User: What surface does this nanobody cover on its target, the DNA-binding protein HXS53_08955 from unclassified Theionarchaea?

Target, possibly one domain of the protein: MDDIEEIRRKKMEELKSQQEQEQASIQEEIQKQMVLKQILDPAARERLARIKMANPTYGEQIEAVLFQLLQSGRIKAKLTEETFKQLIRQVFGSKKKDFHIERR

Starting nanobody: QLQLVESGGGLVQAGGSMRLSCAASGSISGYTTGWHRQAPGKQRELVAAIAGGFAIYDDSVKGRFTISRDNTKNTVYLQMNSLKVEDTAVYYCARDSKGSPFSWSYWGQGTQVTVSS

Structure prediction before any mutation:
Amino acid sequence: MDDIEEIRRKKMEELKSQQEQEQASIQEEIQKQMVLKQILDPAARERLARIKMANPTYGEQIEAVLFQLLQSGRIKAKLTEETFKQLIRQVFGSKKKDFHIERR
Amino acid sequence: QLQLVESGGGLVQAGGSMRLSCAASGSISGYTTGWHRQAPGKQRELVAAIAGGFAIYDDSVKGRFTISRDNTKNTVYLQMNSLKVEDTAVYYCARDSKGSPFSWSYWGQGTQVTVSS
């Protein structure tokens, strides 16, 4: 009887924790979109949205780069679509083309 | 380990102004520092953030609130003008972790802001 009550209690705690994790993920996405709206012009935001729809993993990598640049102080003004496209090419195009396997 | 201490809250009449301060015990350079608020019965929401000197605002406070940072004092400010009753909340300062700009890892204890009509 006590074991059954302990199992129920742990199940309730797991469900509550899952709900809290889901709520935190929703808040993180809201905050992410709030920031993107203010660092990207509308056309750049639409381009990122299309990229995320076609390739969610790639879209998330682009967002991570944008936030790193923001925190390091390298974003001085809202990015235009043109500047955003150039950034993508510089960061992801070069990385995909310029890998080397050298130990030293 | 990093400690954040808010100050400057209190009671103010609608249309008034108030300035909040958030003093950090360590460096805030290279991080995102944000002001959040939680009104009774509502979820905590991000109000304003500053990263690399770039200021970001929720639409509900844009044009009325100004976030700023003093790196030499490790302090972030929130200047609140044209206050409304709906701005009544506990205001929290938070800083993220490097590389995780929305994982608010450090929180202050909060300061109450009450706007009376």

Advisor: It covers two helical stretches of the target, Gln23 to Ile39 and Phe67 to Gln71, and the following loop through Ala77. Nonpolar residues such as Met34, Val35, Phe67 and Leu70 lie among glutamines and charged side chains. All structures and outcomes here are computed, and none is confirmed by experiment.

Numbering is sequential along each chain, not an antibody scheme. Each candidate is compared with its parent, the best design so far.

User: What about changing the binder's Ile56 to His and Asp58 to Tyr in CDR2, with Gly99 to Tyr in CDR3?

Advisor: Ile56 rests against the target's Met34, Val35 and Gln38, while Asp58 grazes Met34 and Gly99 grazes Gln71. The calculation strongly disfavors this candidate. It yields no reliable pose, so contacts cannot show which change is responsible.

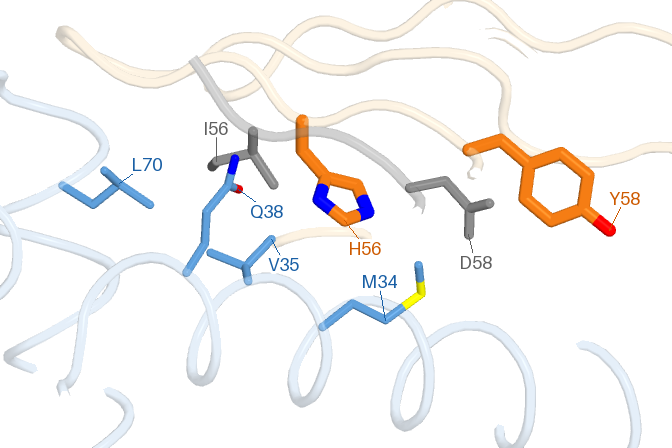
Ile56 to His and Asp58 to Tyr near target Met34, Val35 and Gln38, with old side chains gray, new ones orange and target residues blue. These views use one predicted model apiece and draw its polar contacts as dashes; only those that persist from model to model count as bonds in the text.

User: And Phe54 to Leu in CDR2, with Lys98 to Tyr and Pro101 to Asn in CDR3?

Advisor: Phe54 spans the target's Gln38, Ile39, Leu70 and Ile75 to Ala77. Pro101 meets target Phe67, and Lys98 has no steady partner. The candidate is predicted to bind more weakly. Leu54 keeps only Leu70, Asn101 still meets Phe67, and Tyr98 stays free. Lost loop coverage may be the cost, though no change is isolated.

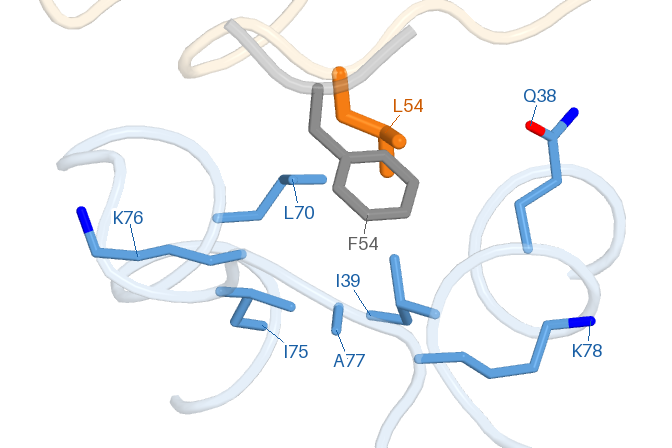
Phe54 to Leu beside target Gln38, Ile39, Leu70 and Ile75 to Lys78.

User: How do Ala51 to Leu, Phe54 to Asn and Phe102 to Tyr fare?

Advisor: Ala51, in CDR2, touches the target's Leu70 and Gln71, and Phe54 covers the adjacent loop. Phe102, in CDR3, lies against target Glu28, Gln31, Lys32, Val35 and Phe67. Predicted binding is far weaker, with no dependable placement. Crowding at position 51 is one possible cause.

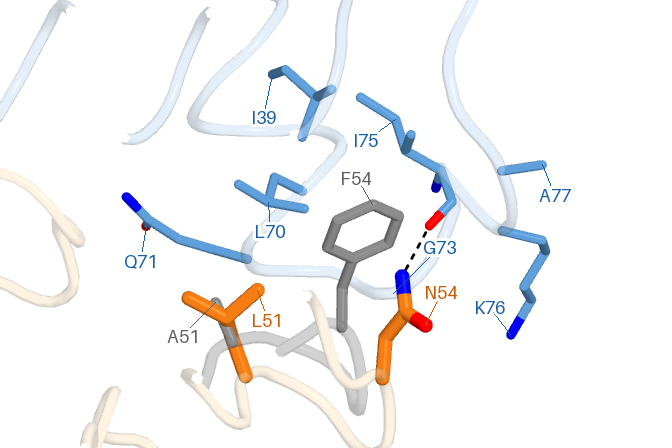
Phe54 to Asn and Ala51 to Leu near target Leu70, Gln71 and Ile75.

User: What does Phe102 to Glu do alone?

Advisor: The ring bridges both helical stretches of the target, including Val35 and Phe67. Glutamate is heavily disfavored by the calculation, and no convincing pose emerges. A charge probably cannot replace that nonpolar packing, especially near target Glu28.

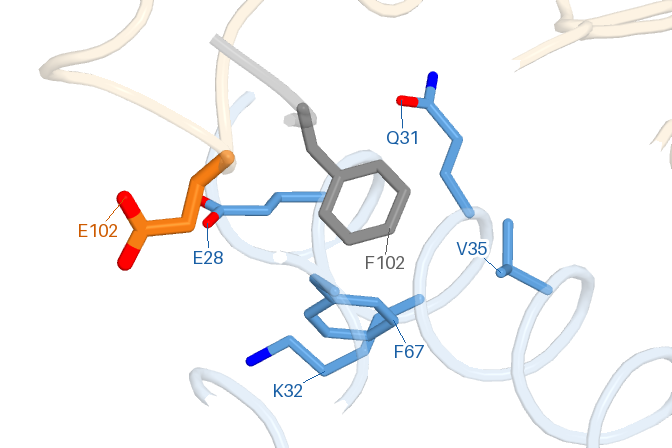
Phe102 to Glu, overlaid on the parent's pose, with target Glu28, Val35 and Phe67.

User: And Ala51 to Asp?

Advisor: Alanine's methyl group sits against the target's Leu70 and Gln71. This candidate is predicted to bind much more weakly. Its placement is uncertain, but burying a carboxylate against leucine would plausibly be costly.

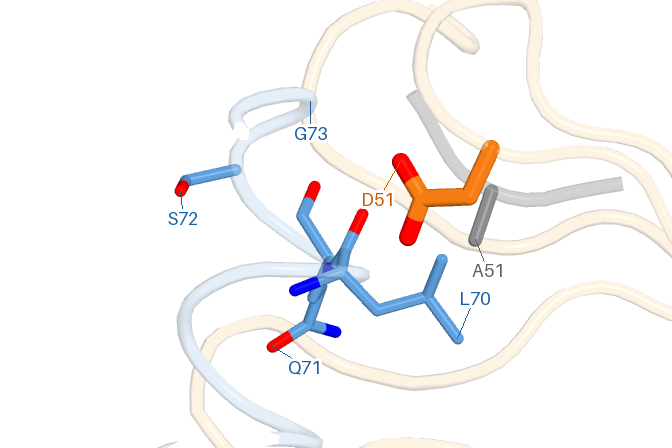
Ala51 to Asp beside target Leu70 to Gly73.

User: Suppose we have Ala51 to Phe, Phe54 to Thr and Phe102 to Asn?

Advisor: Ala51 and Phe54 share the target's Leu70, while Phe102 reaches its Val35 and Phe67. The calculation disfavors the combination by a wide margin and finds no trustworthy pose. Added bulk at 51 and the loss of the original rings could each contribute.

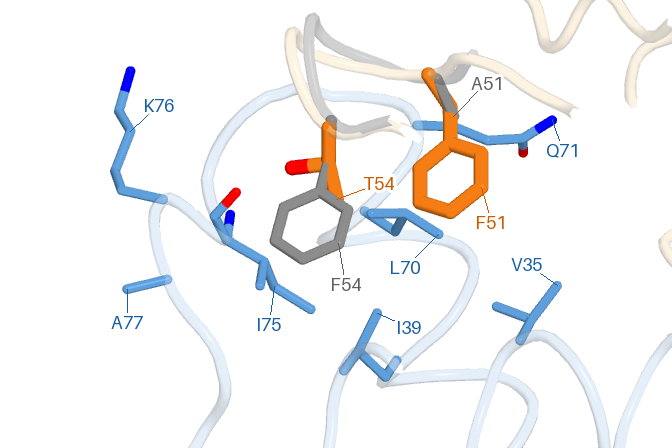
Phe54 to Thr and Ala51 to Phe, overlaid on the parent's pose, near target Ile39, Leu70 and Ile75.

User: What about Pro101 to Ile?

Advisor: Proline touches the target's Phe67. With isoleucine, the nanobody is predicted to bind more tightly, and this becomes the parent. Ile101 keeps Phe67 and adds target Lys32 and Gln71, although binder Ala51 loses Gln71. The branched hydrocarbon probably fills the space between the helices better.

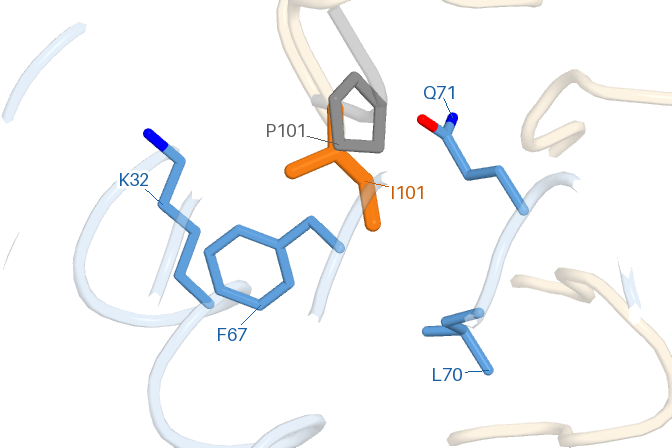
Pro101 to Ile among target Lys32, Phe67 and Gln71.

User: And Ile101 to Arg?

Advisor: Ile101 contacts the target's Lys32, Phe67 and Gln71. Arginine is disfavored by the calculation. It retains only Phe67, even as binder Leu46 and Phe102 regain contact with target Met34 and Phe67, respectively. A flexible cation may fit poorly near Lys32.

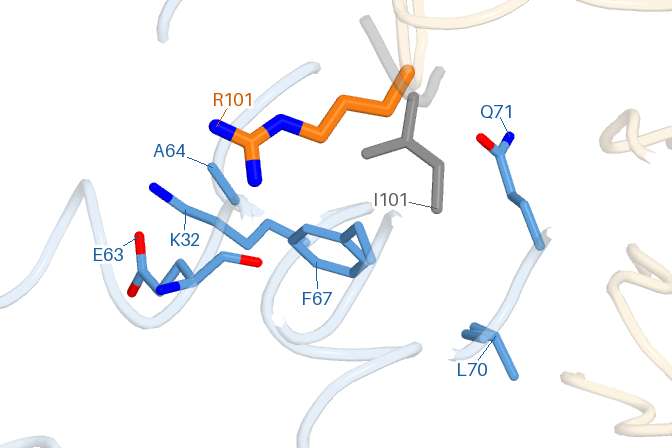
Ile101 to Arg near target Lys32, Glu63 and Phe67.

User: What follows from Gly52 to Met in CDR2, with Asp96 to His and Phe102 to Asp in CDR3?

Advisor: Gly52 skims the target's Leu70, Gln71, Gly73 and Ile75, and Asp96 hydrogen-bonds to Gln71. In this parent, Phe102 leans on target Gln31, Lys32 and Val35. Binding is predicted to be far weaker, without a credible pose. That echoes glutamate at 102, though the other changes may also matter.

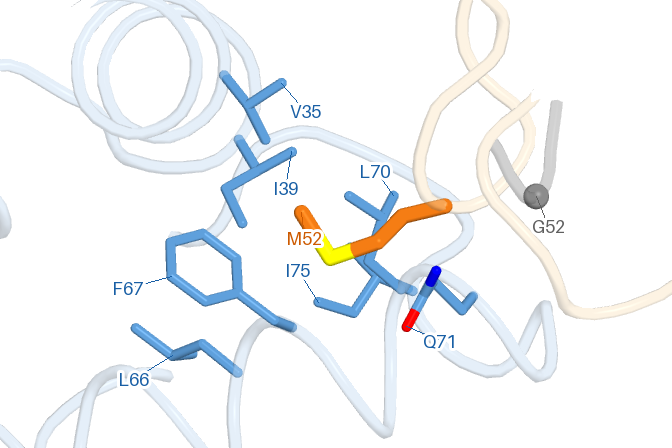
Gly52 to Met, overlaid on the parent's pose, near target Phe67, Leu70 and Ile75.

User: How about Phe54 to Gln, Asp96 to Ala and Lys98 to Val?

Advisor: Phe54 covers the target's Ile39, Leu70 and Ile75 to Ala77, Asp96 bonds to its Gln71, and Lys98 is unengaged. The calculation favors this candidate, so all three changes carry forward.

Gln54 stays against Leu70 and hydrogen-bonds to target Gln38 and the backbone of Ile75 and Lys76. Ala96 and Val98 make no lasting contact. Binder Gln43 gains packing against target Gln23, and Leu46 and Asp58 against Met34, while Ile101 loses Lys32. Glutamine's amide may suit the loop's exposed backbone, but its contribution is not isolated.

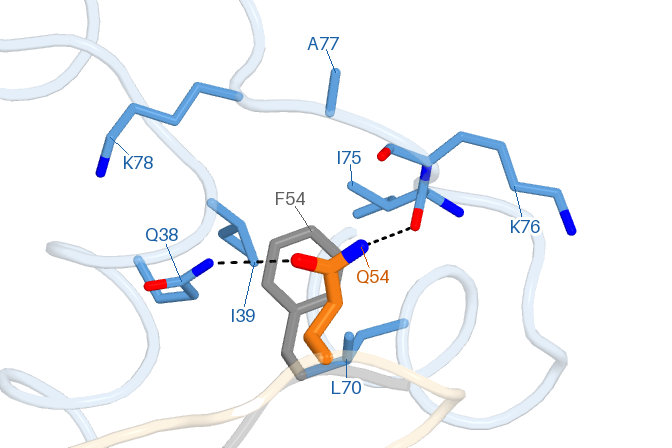
Phe54 to Gln with target Gln38, Leu70, Ile75 and Lys76.

User: What does Gly99 to Thr do?

Advisor: Gly99 only brushes the target's Gln71. Predicted binding is essentially unchanged, and the parent stays. Thr99 finds no steady partner. Gln71 gains a hydrogen bond from the binder's Val98 backbone and loses one from Thr32 in CDR1, perhaps an even trade.

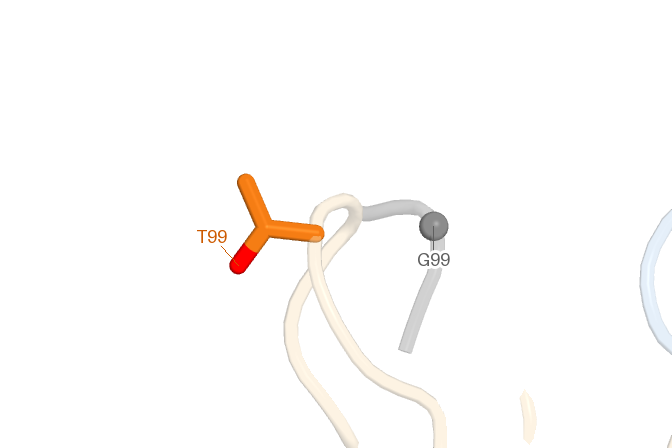
Gly99 to Thr, with the parent overlaid on the new pose and no target residue close enough to draw.

User: And Ile56 to Phe?

Advisor: Ile56 sits on the target's Met34, Val35 and Gln38. The candidate is predicted to bind more weakly. Phe56 keeps those partners and adds Leu70, and the binder's Ala55 backbone bonds to Gln38. However, framework Asp59 loses its salt bridge to target Lys37, Asp58 leaves Met34, and Ile101 leaves Gln71. The larger ring may shift the surrounding interface.

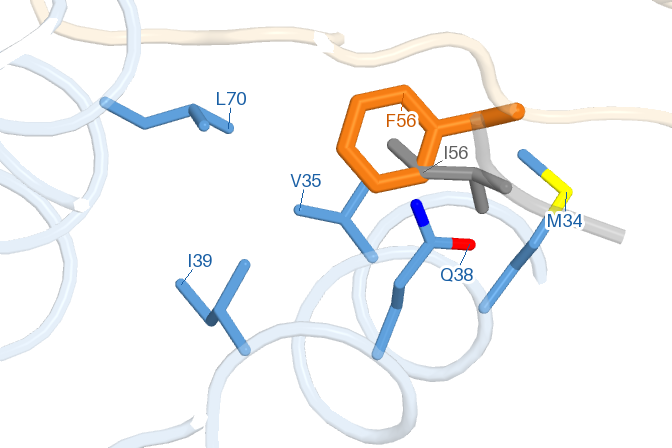
Ile56 to Phe against target Met34, Val35, Gln38 and Leu70.

User: What about Thr32 to Val, Tyr57 to Phe and Phe102 to Tyr?

Advisor: Thr32 hydrogen-bonds to the target's Gln71, Tyr57 in CDR2 grazes its Met34, and Phe102 bridges its helices. This set is strongly disfavored by the calculation and cannot be placed reliably. The hydroxyl added at 102 is a suspect, though not tested alone.

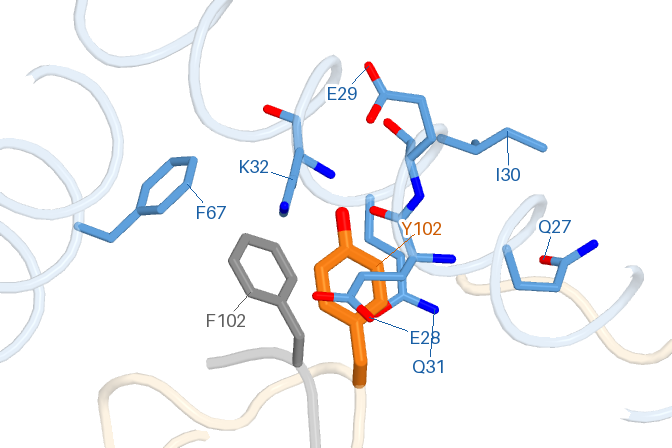
Phe102 to Tyr, overlaid on the parent's pose, near target Glu28, Gln31, Lys32 and Phe67.

User: And Ser100 to Asn in CDR3?

Advisor: Ser100 has only a glancing contact with the target's Gln71. The candidate is predicted to bind much more weakly, with no settled pose. Contacts do not explain this; serine may support the shape of CDR3.

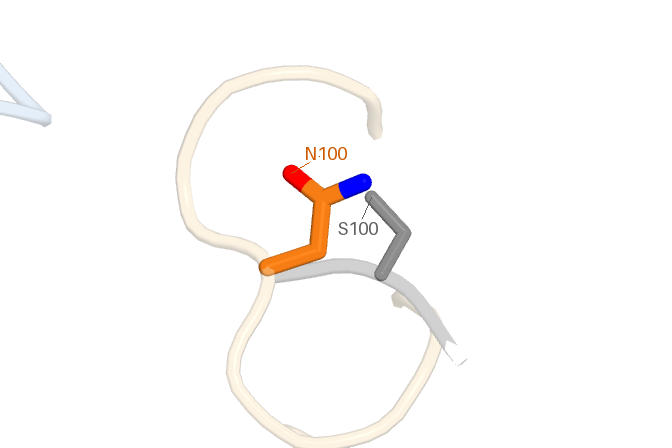
Ser100 to Asn, overlaid on the parent's pose, with no target residue close enough to draw.

User: How do Gly52 to Val, Tyr57 to Phe and Trp104 to His fare?

Advisor: Gly52 lightly touches the target's Leu70, Gln71 and Gly73, and Tyr57 its Met34. Trp104, in CDR3, hydrogen-bonds to target Gln31. The calculation sharply disfavors the candidate and gives no reliable arrangement. Crowding at 52 or loss of the tryptophan's bond could be involved.

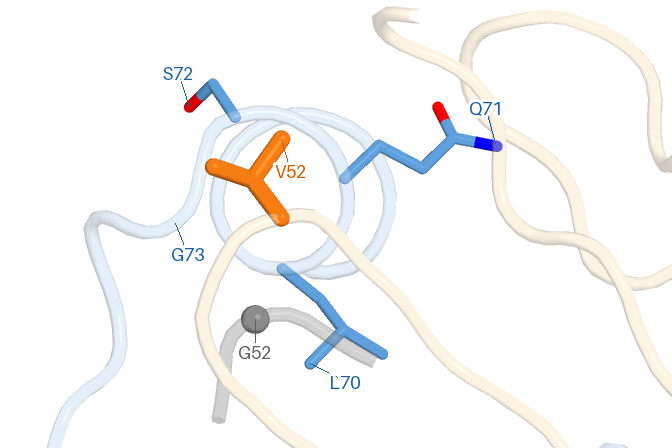
Gly52 to Val beside target Leu70 to Gly73.

User: What about Thr33 to Met in CDR1, with Ala51 to Ser and Gly99 to Thr?

Advisor: Thr33 has no steady partner, Ala51 rests on the target's Leu70, and Gly99 brushes its Gln71. This candidate is predicted to bind more tightly and becomes the parent. Ser51 keeps Leu70, Met33 and Thr99 make no stable contact, and binder Thr32 loses its bond to Gln71. The contacts leave the gain unexplained. Since Thr99 alone is neutral, the benefit presumably involves Met33, Ser51 or the combination.

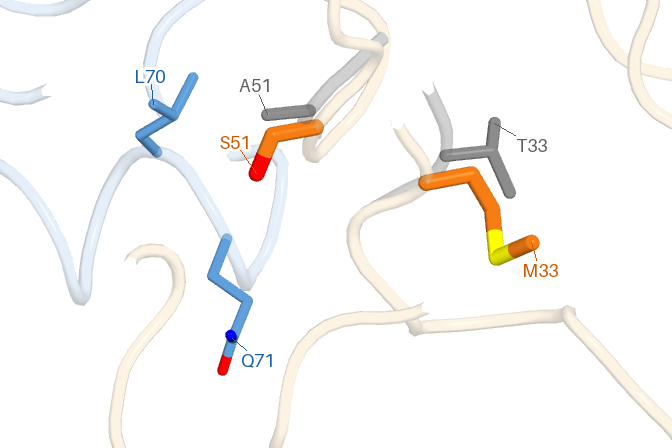
Ala51 to Ser and Thr33 to Met, with target Leu70 and Gln71.

User: And Phe102 to Gln?

Advisor: Phe102 lies against the target's Glu28, Gln31, Lys32, Val35 and Phe67. Far weaker binding is predicted, with no dependable pose. Glutamine is uncharged, which suggests that losing the ring is costly even without adding a charge.

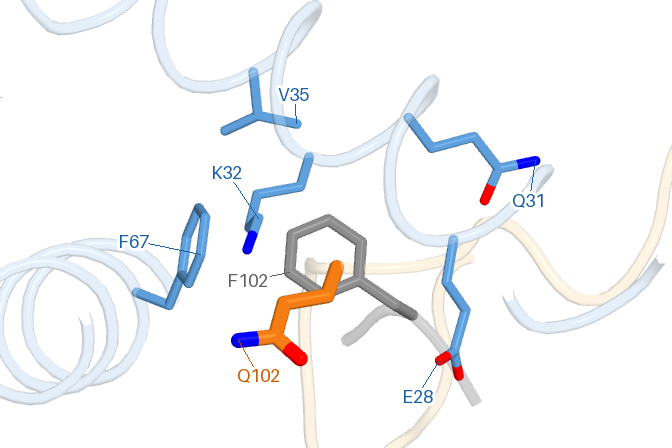
Phe102 to Gln among target Glu28, Gln31, Lys32, Val35 and Phe67.

User: What happens with Asp58 to Leu, Ile101 to Leu and Phe102 to Tyr?

Advisor: Asp58 touches the target's Met34, Ile101 its Phe67 and Gln71, and Phe102 the patch around Val35. The calculation strongly disfavors this candidate. Both leucines retain the old contacts, Leu101 adds Val35, and binder Thr32 bonds to Gln71 again. Tyr102 loses Val35 but keeps its other partners. Its hydroxyl may displace the ring, although the effects cannot be separated.

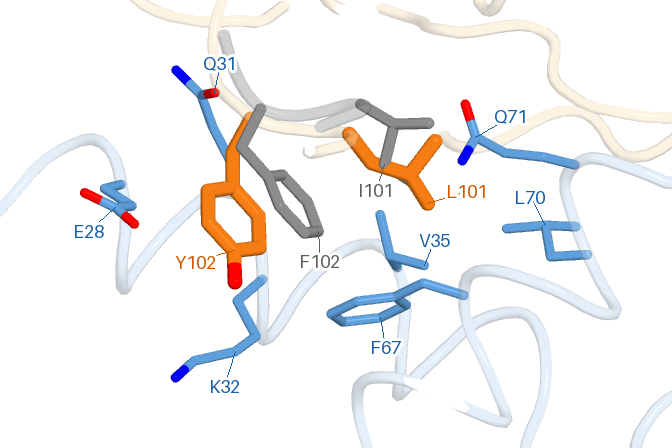
Phe102 to Tyr and Ile101 to Leu near target Val35, Phe67 and Gln71.

User: Which design comes out best, and what does this target want?

Advisor: The best design is: QLQLVESGGGLVQAGGSMRLSCAASGSISGYTMGWHRQAPGKQRELVAAISGGQAIYDDSVKGRFTISRDNTKNTVYLQMNSLKVEDTAVYYCARASVTSIFSWSYWGQGTQVTVSS

It carries Thr33 to Met, Ala51 to Ser, Phe54 to Gln, Asp96 to Ala, Lys98 to Val, Gly99 to Thr and Pro101 to Ile. It is predicted to bind far more tightly than the start, with a confidently modelled interface.

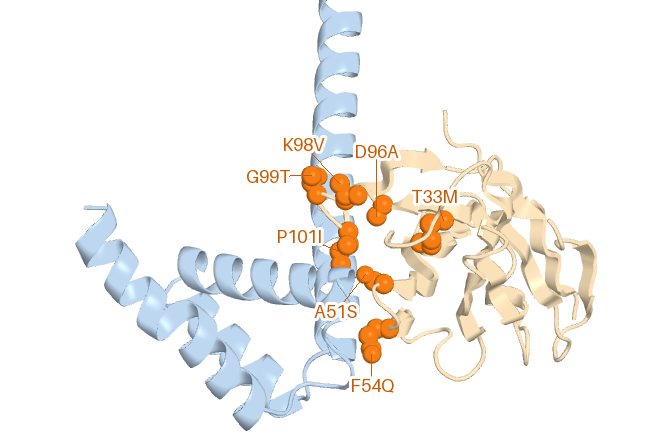
The final complex, with the target pale blue, the binder pale orange and changed side chains as orange spheres.

The predictions favor a nonpolar core: binder Phe102 against target Val35 and Phe67, Ile101 against Phe67 and Gln71, and Ile56 against Met34 and Val35. Beside target Leu70, they favor a small, uncharged residue at 51. Polar partners surround this core in the best design: binder Gln54 for Gln38 and the loop backbone, Asp59 for Lys37, and Trp104 for Gln31.

They argue against Glu or Gln at 102, Asp at 51, Phe at 56, Arg at 101 and Asn at 100. Tyr at 102 and bulk at 51 or 52 also look unfavorable, though these appear only alongside other changes.